A glutamate sat on a helix of the target, an alpha-type protein kinase domain-containing protein, with its charged side chain flanked by leucines. That mix of acid and grease was the site for a designed antibody Fv. The structures here are models, and every verdict on binding is a prediction drawn from a score of the modeled interface, with nothing measured.

The target sequence: MTDWTWEYNPSEAYVADGLAPGVVAEVERLATELTALGVDAAKVGRPFDREGGLREFDILGGRGFISFLSVPRHHCIYICNVTWYG

The starting design: VH: QVQLPESGPRLVKPSETLSLTCSVSGESIDDELYAWTWIRQHPGKGLEWIGNIDYNGNTNYSPSLKTRLTISIDTSKNQFYLRLNSATAADTAVYYCARGYSPLPRLLGNHHIIDVWGQGTTVTVSS VL: DIVMTQSPLSLPVTPGEPASISCRSSQSLVSKQGLNVLDWYLQKPGQSPQLLIYLVSYRASGVPDRFSGSGSGTYFTLKISRVEAEDVGVYYCMQNLGGLYTFGQGTKVEIK

Modelled complex:
Amino acid sequence: MTDWTWEYNPSEAYVADGLAPGVVAEVERLATELTALGVDAAKVGRPFDREGGLREFDILGGRGFISFLSVPRHHCIYICNVTWYG
Amino acid sequence: QVQLPESGPRLVKPSETLSLTCSVSGESIDDELYAWTWIRQHPGKGLEWIGNIDYNGNTNYSPSLKTRLTISIDTSKNQFYLRLNSATAADTAVYYCARGYSPLPRLLGNHHIIDVWGQGTTVTVSS
Amino acid sequence: DIVMTQSPLSLPVTPGEPASISCRSSQSLVSKQGLNVLDWYLQKPGQSPQLLIYLVSYRASGVPDRFSGSGSGTYFTLKISRVEAEDVGVYYCMQNLGGLYTFGQGTKVEIK
């Protein structure tokens, strides 16, 4: 286990408010797995833009995705958006 | 502490079926994170993956053995099994049962590492 | 089928010296999720194999930090920074991309 952690950015309320508890649970399990990868989390998923910061990863069989940012100098994964099409 | 003893006949005649049992102790075999695995090692040679089975009975088989190979599971007995039909001398090897484990089930799905190995049992195929 | 080729096949070492083992795959081991599915196993004399490193660089529980892995795509390396007598045995790389598993031929590490 690495010393990495994860958090919602800017906040849990901003990112996760209004999501079903089951969706939130899956996002948080995925965030925990991303922390286990440490620096390699930046290789996971698809790039959101060419600058290489924000990445997307499909959840719930492609019925949604998260957007996350891996910041090695913080040892932190930031969950920045959750989109679920229901 | 998880243990994976292999058992079965140590001597098999050519054309007969090689049959082995892996008896899992220290945990339940009925777990979605695991793939129950058979691996063999011919005398003086390297490791060869045979196949695996999950708790629902889904199997993956080595293409070279697929036509002769059956792997099965009995969750009520906490055991899984290897059957290799039409044995030849080329099947003489040490046979290991092993546990495949999914360390990142959401990121990697069914990609397993082999984190626990049995002690191995030697099976000789000869007249 | 993905072919795994190790080099060297035999590696005599002096205790205290570094050792390096390479593993090449016939095709990229990068999964669709972006990770390389390459593991390393050690079989000590008279013992069953044991997991050493998984996903290129992650040490299994209880594995000393003198063992390290690196690489990507089709070329991977296992390094031992200072070999100890207990490190003798046969080292195998293994790929598990696509649910079928392939070992390299093994590299036998032994004391000179």

Binder residues are marked HC (heavy chain) or LC (light chain) and numbered sequentially along each chain, not by an antibody scheme. At the start, HC L104, P105, R106 and L107 in CDR-H3 gathered around that glutamate, target E33. The light chain covered the neighboring patch, from target L37 and D40 to the loop holding V44 and G45.

Trial 1 combined HC L107W with LC S57N. HC L107 lay against target L30, E33, L34, L37 and F57, with a backbone hydrogen bond to E33, while LC S57 in CDR-L2 only grazed target D40. The pair ranked far lower than the starting design and gave no reliable pose. Tryptophan may have been too bulky for the leucine's place, though the effects of the two substitutions could not be separated.

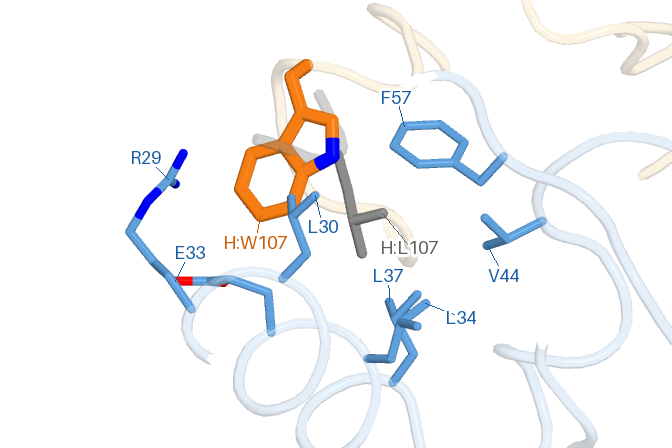
HC L107W, with the old side chain in gray, the new one in orange, and target residues including L30, E33, L34, L37 and F57 in blue. Only one of the repeated predictions is pictured each time, with dashes for its possible hydrogen bonds; the text counts only contacts that most of the models share.

Trial 2 tried HC L107I at the same hydrophobic patch, along with LC L35K in CDR-L1, where the leucine rested on target L37 and V44. This was predicted to impair binding severely, and the model found no convincing placement. Isoleucine changes the branching of a side chain, whereas lysine brings a charge to a nonpolar contact, making it the likelier suspect.

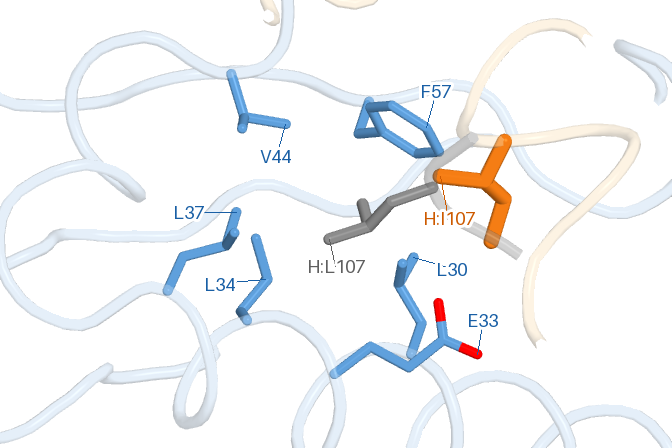
HC L107I, overlaid on the earlier design's pose, among target L30, E33, L34, L37, V44 and F57.

Trial 3 made HC S102N, at a CDR-H3 position with no lasting contact to the target. It ranked higher and became the working design. The asparagine made no steady contact either, but HC R106 gained packing against target E26 and a salt bridge to E33. The substitution may have acted indirectly, by adjusting the loop.

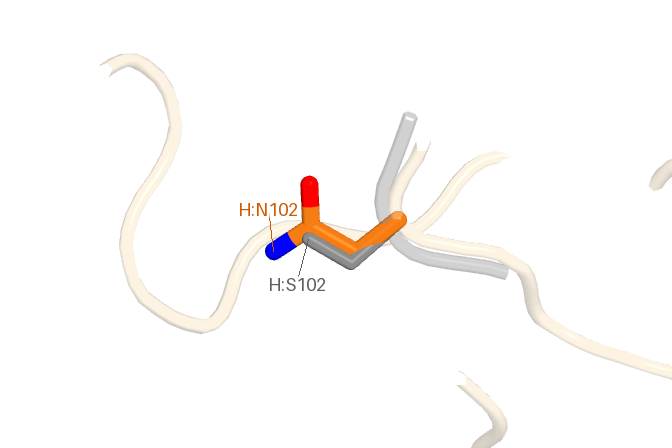
HC S102N, with no target residue close enough to be drawn.

In trial 4, HC P105A replaced a proline that leaned on target E33, and LC Y54G replaced a framework tyrosine that just brushed target M1. The variant was far inferior by the score, with no dependable pose. Both substitutions add backbone freedom, and glycine also leaves a gap where a ring had been, so either might have unsettled the binding loops.

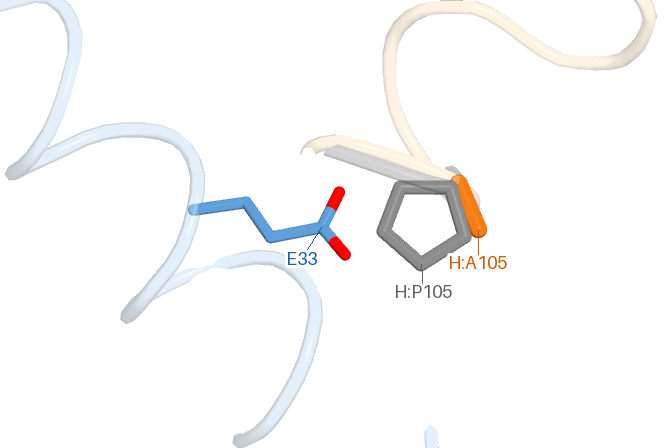
HC P105A beside target E33.

Trial 5 tested LC L35M alone, exchanging the leucine that touched target L37 and V44. It ranked lower. Methionine kept the contact with L37 but lost V44, suggesting that a flexible, unbranched chain filled this space less well than leucine.

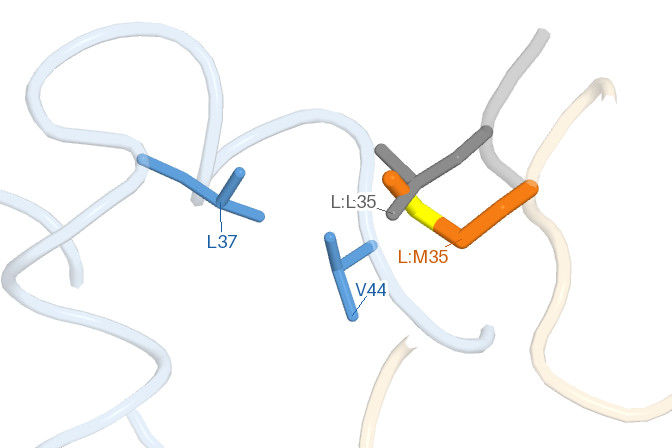
LC L35M with target L37 and V44.

Trial 6 returned to HC L107I in the hydrophobic patch, now with LC Y58H in CDR-L2. The tyrosine had lain against target L37 and made hydrogen bonds to its backbone and to target D40. The pair was predicted to improve binding, and both substitutions were carried forward.

HC I107 kept the leucine's backbone hydrogen bond and its packing on target L30, E33, L34 and L37, but reached V44 in place of F57. LC H58 retained the L37 packing and the D40 hydrogen bond while giving up the bond to L37's backbone. LC Q33 also lost its backbone hydrogen bond to target G45 and its contact with F57. These changes did not clearly explain the gain, and neither substitution could claim it alone. Isoleucine was evidently acceptable here, which cast more suspicion on the lysine in trial 2.

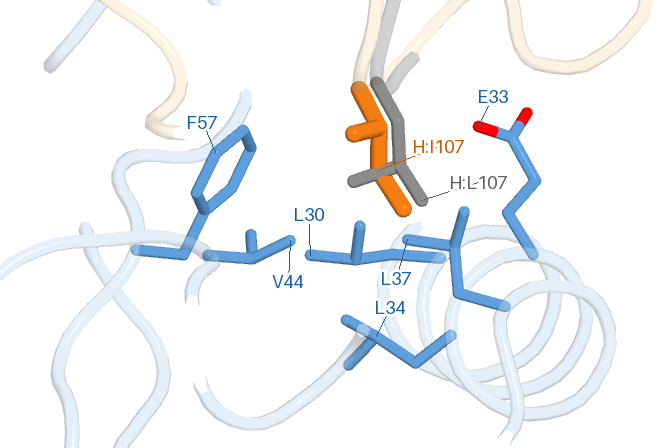
HC L107I among target L30, E33, L34, L37, V44 and F57.

Trial 7 changed only HC I107, then nestled against target L30, E33, L34, L37 and V44, with the substitution I107H. The design ranked far lower, and no trustworthy pose emerged. A flat, polar ring was probably a poor match for a surface made largely of aliphatic side chains.

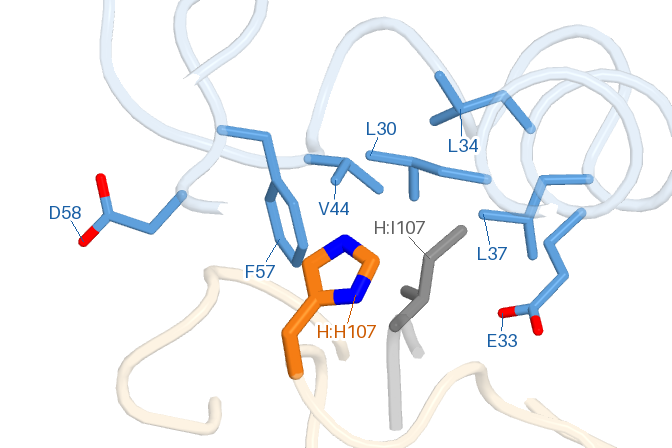
HC I107H, overlaid on the earlier design's pose, near target L30, E33, L34, L37, V44 and F57.

Trial 8 moved to CDR-H2 with HC N60S, where the asparagine had no steady contact with the target. The ranking hardly moved, and the substitution was not kept. Serine likewise stayed clear of the interface.

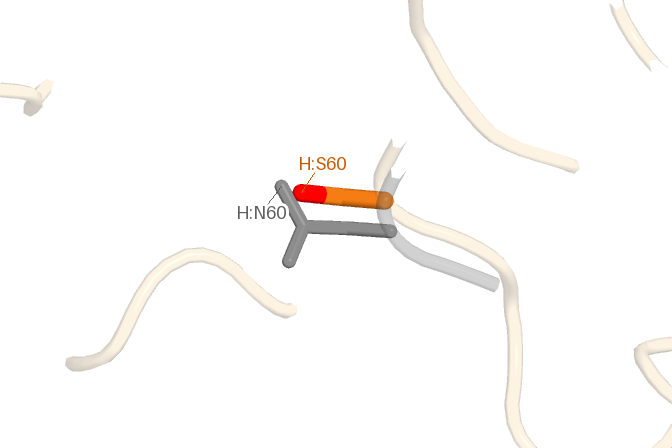
HC N60S, with no target residue within drawing range.

Trial 9 was HC R106Q. The arginine formed salt bridges with target E26 and E33, lay against R29, L30 and E33, and hydrogen-bonded to E33 through its backbone. It also held its positive charge close to that of target R29. Predicted binding was essentially unchanged, so arginine stayed. Glutamine preserved the packing and backbone bond, and the loss of the salt bridges may have been offset by relief from the repulsion. Elsewhere, LC Q33 regained target G45 and F57, while HC I107 lost L37.

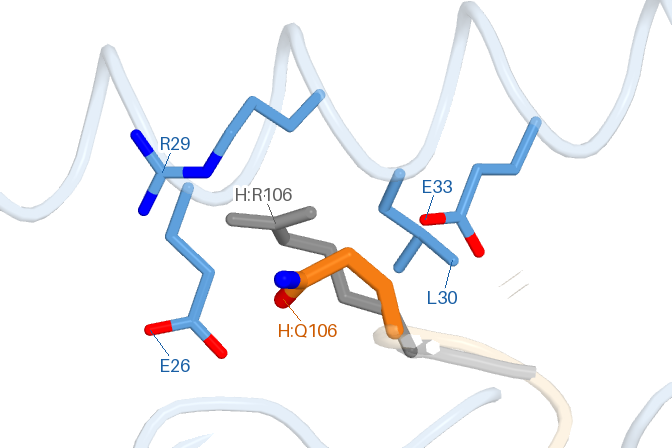
HC R106Q with target E26, R29, L30 and E33.

Trial 10 paired HC L104I, at a leucine touching target E33 and L37, with HC I107T in the hydrophobic patch. The result was far inferior by the score and lacked a credible pose. Threonine is smaller than isoleucine and would bring a hydroxyl among the target's leucines. That was a plausible cause, although the new branching at HC 104 could also have contributed.

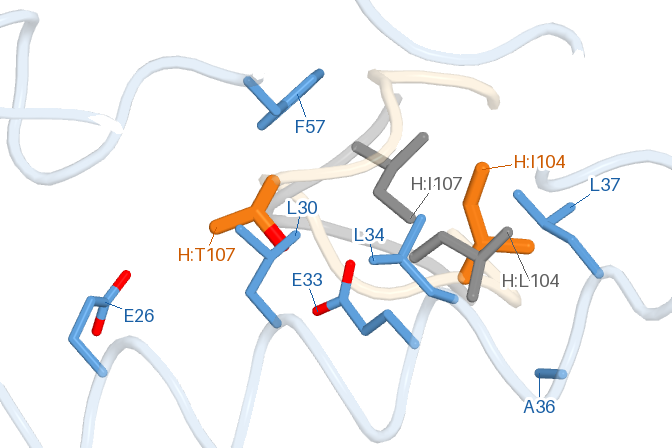
HC I107T and L104I, overlaid on the earlier design's pose, near target L30, E33, L34, A36, L37 and F57.

Trial 11 brought together HC P105K and HC I107W, replacing the proline against target E33 and the isoleucine against the nearby leucines and V44. A large impairment of binding was predicted, and the pose was unresolved. Lysine might in principle pair with E33, but it sacrifices proline's rigidity. Tryptophan had now fared badly with two different partner substitutions, consistent with limited room at HC 107.

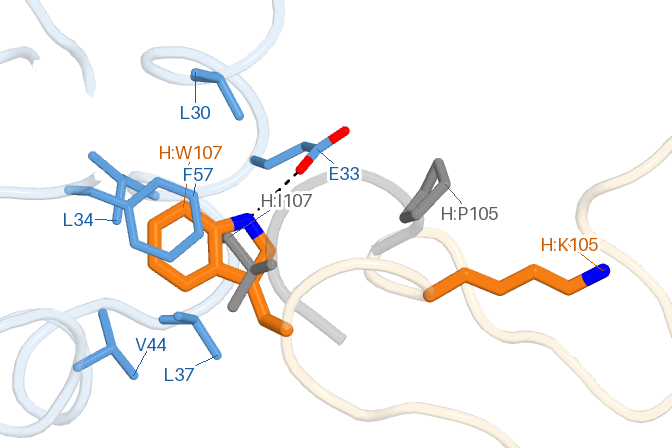
HC I107W and P105K with target L30, E33, L34, L37, V44 and F57.

Trial 12 made LC L35P and LC H58L. Both original residues touched target L37, with the leucine also reaching V44 and the histidine hydrogen-bonding to D40. The variant ranked lower than the working design. Proline held only V44, and the new leucine kept L37 but had no side-chain donor for D40. Either loss could account for the decline, which came even though LC Q33 recovered its contacts with target G45 and F57.

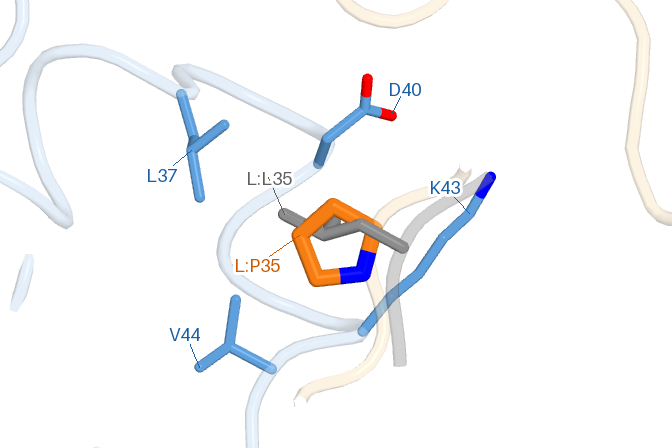
LC L35P near target L37, D40, K43 and V44.

In trial 13, HC I107F and LC L35E replaced two aliphatic residues that both contacted target L37 and V44. This ranked far lower, and the complex could not be modeled with confidence. Phenylalanine may have crowded the patch, while glutamate would put a charge against nonpolar residues and near the acidic target D40. The trial could not apportion the blame.

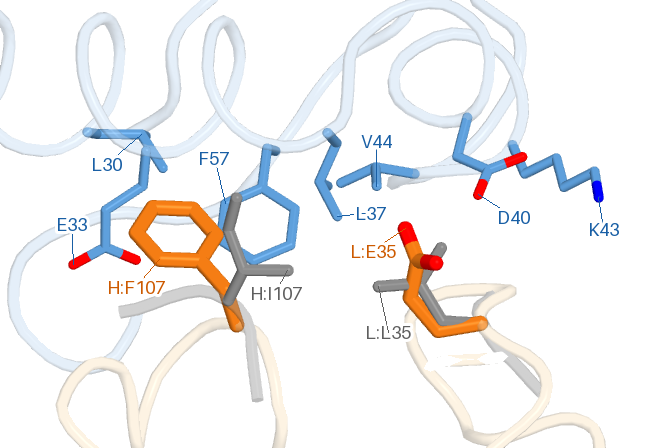
HC I107F and LC L35E, overlaid on the earlier design's pose, near target L30, E33, L37, D40, K43, V44 and F57.

Trial 14 combined HC R106Y, at the arginine bridging target E26 and E33, with LC L55I, at a CDR-L2 residue that skimmed target L37 and D40. The pair was inferior by the score. Tyrosine lay against E26, R29 and E33 and kept the backbone bond, but lost the salt bridges and the contact with target L30. LC I55 remained peripheral, and LC Q33 regained its bond to target G45. Since glutamine had shed the same salt bridges without a net cost, losing L30 seemed the better explanation, though LC L55I could not be excluded.

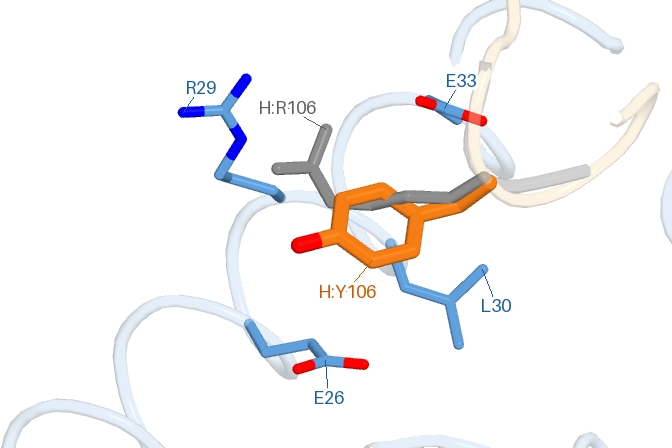
HC R106Y with target E26, R29, L30 and E33.

Trial 15 made HC L104A, where leucine met target E33 and L37, and LC S57T, at the serine grazing target D40. The pair scored about level with the working design and was not adopted. Alanine still touched E33 and L37, while threonine made no steady contact. Around them, HC I107 gained target F57 but lost its backbone bond to E33, HC L108 picked up target L37, and LC L35 shifted from L37 and V44 to target K43. This rearrangement may have compensated for the smaller side chain.

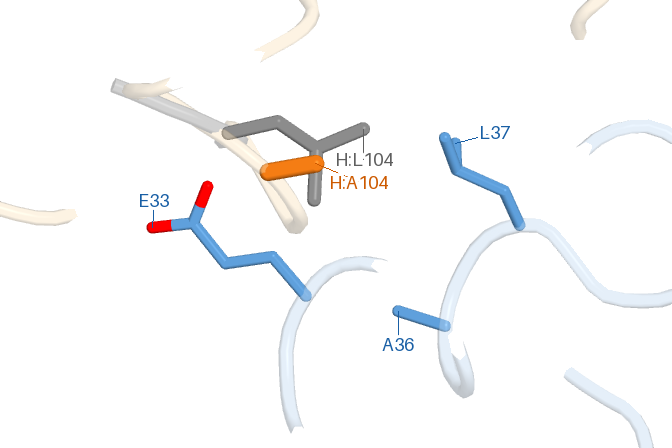
HC L104A with target E33, A36 and L37.

Trial 16 altered adjacent CDR-L1 residues with LC K32R and LC Q33A. The lysine had no steady contact, and the glutamine only brushed target K43, V44 and G45. Binding was predicted to improve, and the working design took on both substitutions. LC A33 formed a backbone-to-backbone hydrogen bond with target G45 and packed against F57, while LC R32 stayed off the target and HC I107 lost L37. A small side chain may have let the loop settle closer. However, glutamine had made the same contacts in variants that ranked no higher, and the arginine's share was unknown.

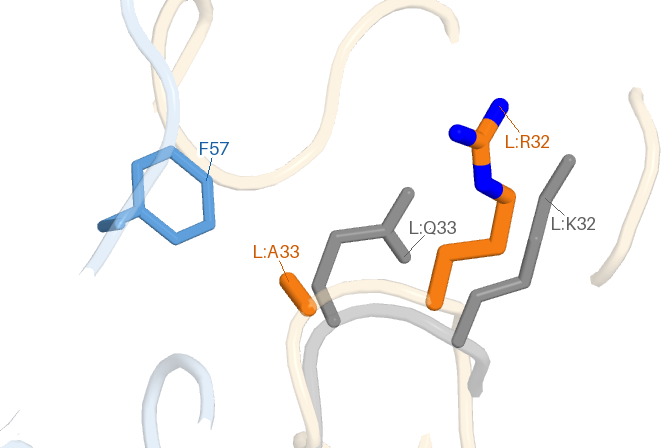
LC Q33A and K32R with target F57.

Trial 17 tested HC L104H alone, again replacing the leucine against target E33 and L37. It ranked far lower. Histidine kept L37 but traded E33 for target A36, and LC A33 lost target F57. Given that alanine had been tolerated, the trouble was probably the fit of a polar ring more than the absence of leucine.

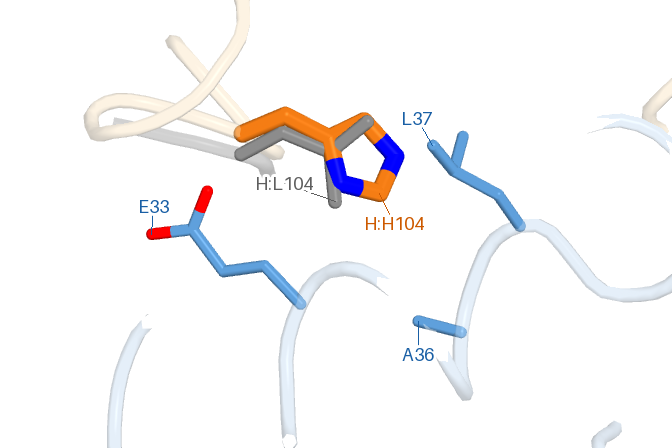
HC L104H with target E33, A36 and L37.

Trial 18 made HC D30S in CDR-H1 and HC I114M in CDR-H3, neither at a residue in steady contact with the target. No appreciable change in binding was predicted, and the pair was left out. Both new side chains also remained away from the interface.

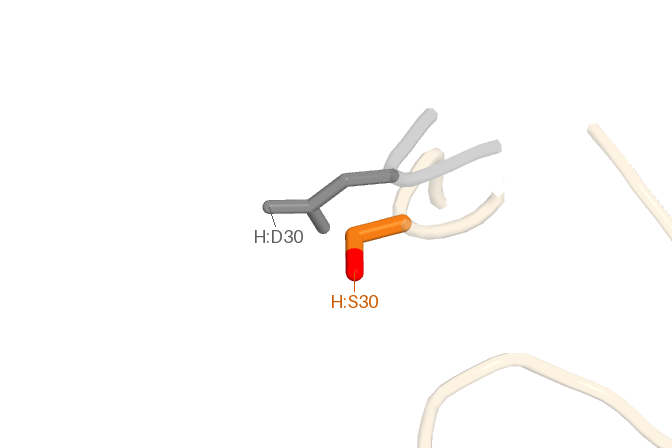
HC D30S, with no target residue near enough to be drawn.

The best design overall came from trial 16, carrying HC S102N and L107I with LC K32R, Q33A and Y58H. It ranked far higher than the start, and its predicted interface was moderately confident.

The final design: VH: QVQLPESGPRLVKPSETLSLTCSVSGESIDDELYAWTWIRQHPGKGLEWIGNIDYNGNTNYSPSLKTRLTISIDTSKNQFYLRLNSATAADTAVYYCARGYNPLPRILGNHHIIDVWGQGTTVTVSS VL: DIVMTQSPLSLPVTPGEPASISCRSSQSLVSRAGLNVLDWYLQKPGQSPQLLIYLVSHRASGVPDRFSGSGSGTYFTLKISRVEAEDVGVYYCMQNLGGLYTFGQGTKVEIK

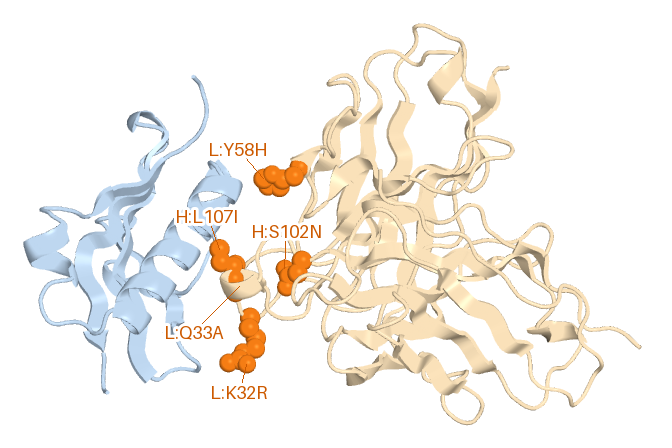
The whole final complex, with the target in pale blue, the binder in pale orange, and side chains that differ from the start as orange spheres.

The predictions favored a branched aliphatic residue, isoleucine or leucine, at HC 107, set against target L30 and L34 with its backbone bonded to E33. Histidine there was strongly disfavored, as was every combination containing tryptophan, phenylalanine or threonine. Beside it, they favored leucine or alanine over histidine at HC 104, and keeping proline at HC 105, though that proline was never changed alone. At HC 106, arginine and glutamine, both flexible chains able to reach target L30, did about equally well. Asparagine was preferred to serine at HC 102 despite making no steady contact.

On the light chain, the predictions favored leucine at LC 35 against target L37 and V44, and a ring at LC 58 that could rest on L37 and hydrogen-bond to D40. Alanine at LC 33, introduced with arginine at LC 32, suited the approach to target G45 and F57. Overall, they favored compact nonpolar side chains over the target's leucines and hydrogen bonds to E33, D40 and G45, while avoiding bulky or polar rings at HC 104 and 107 and, less certainly, charge at LC 35.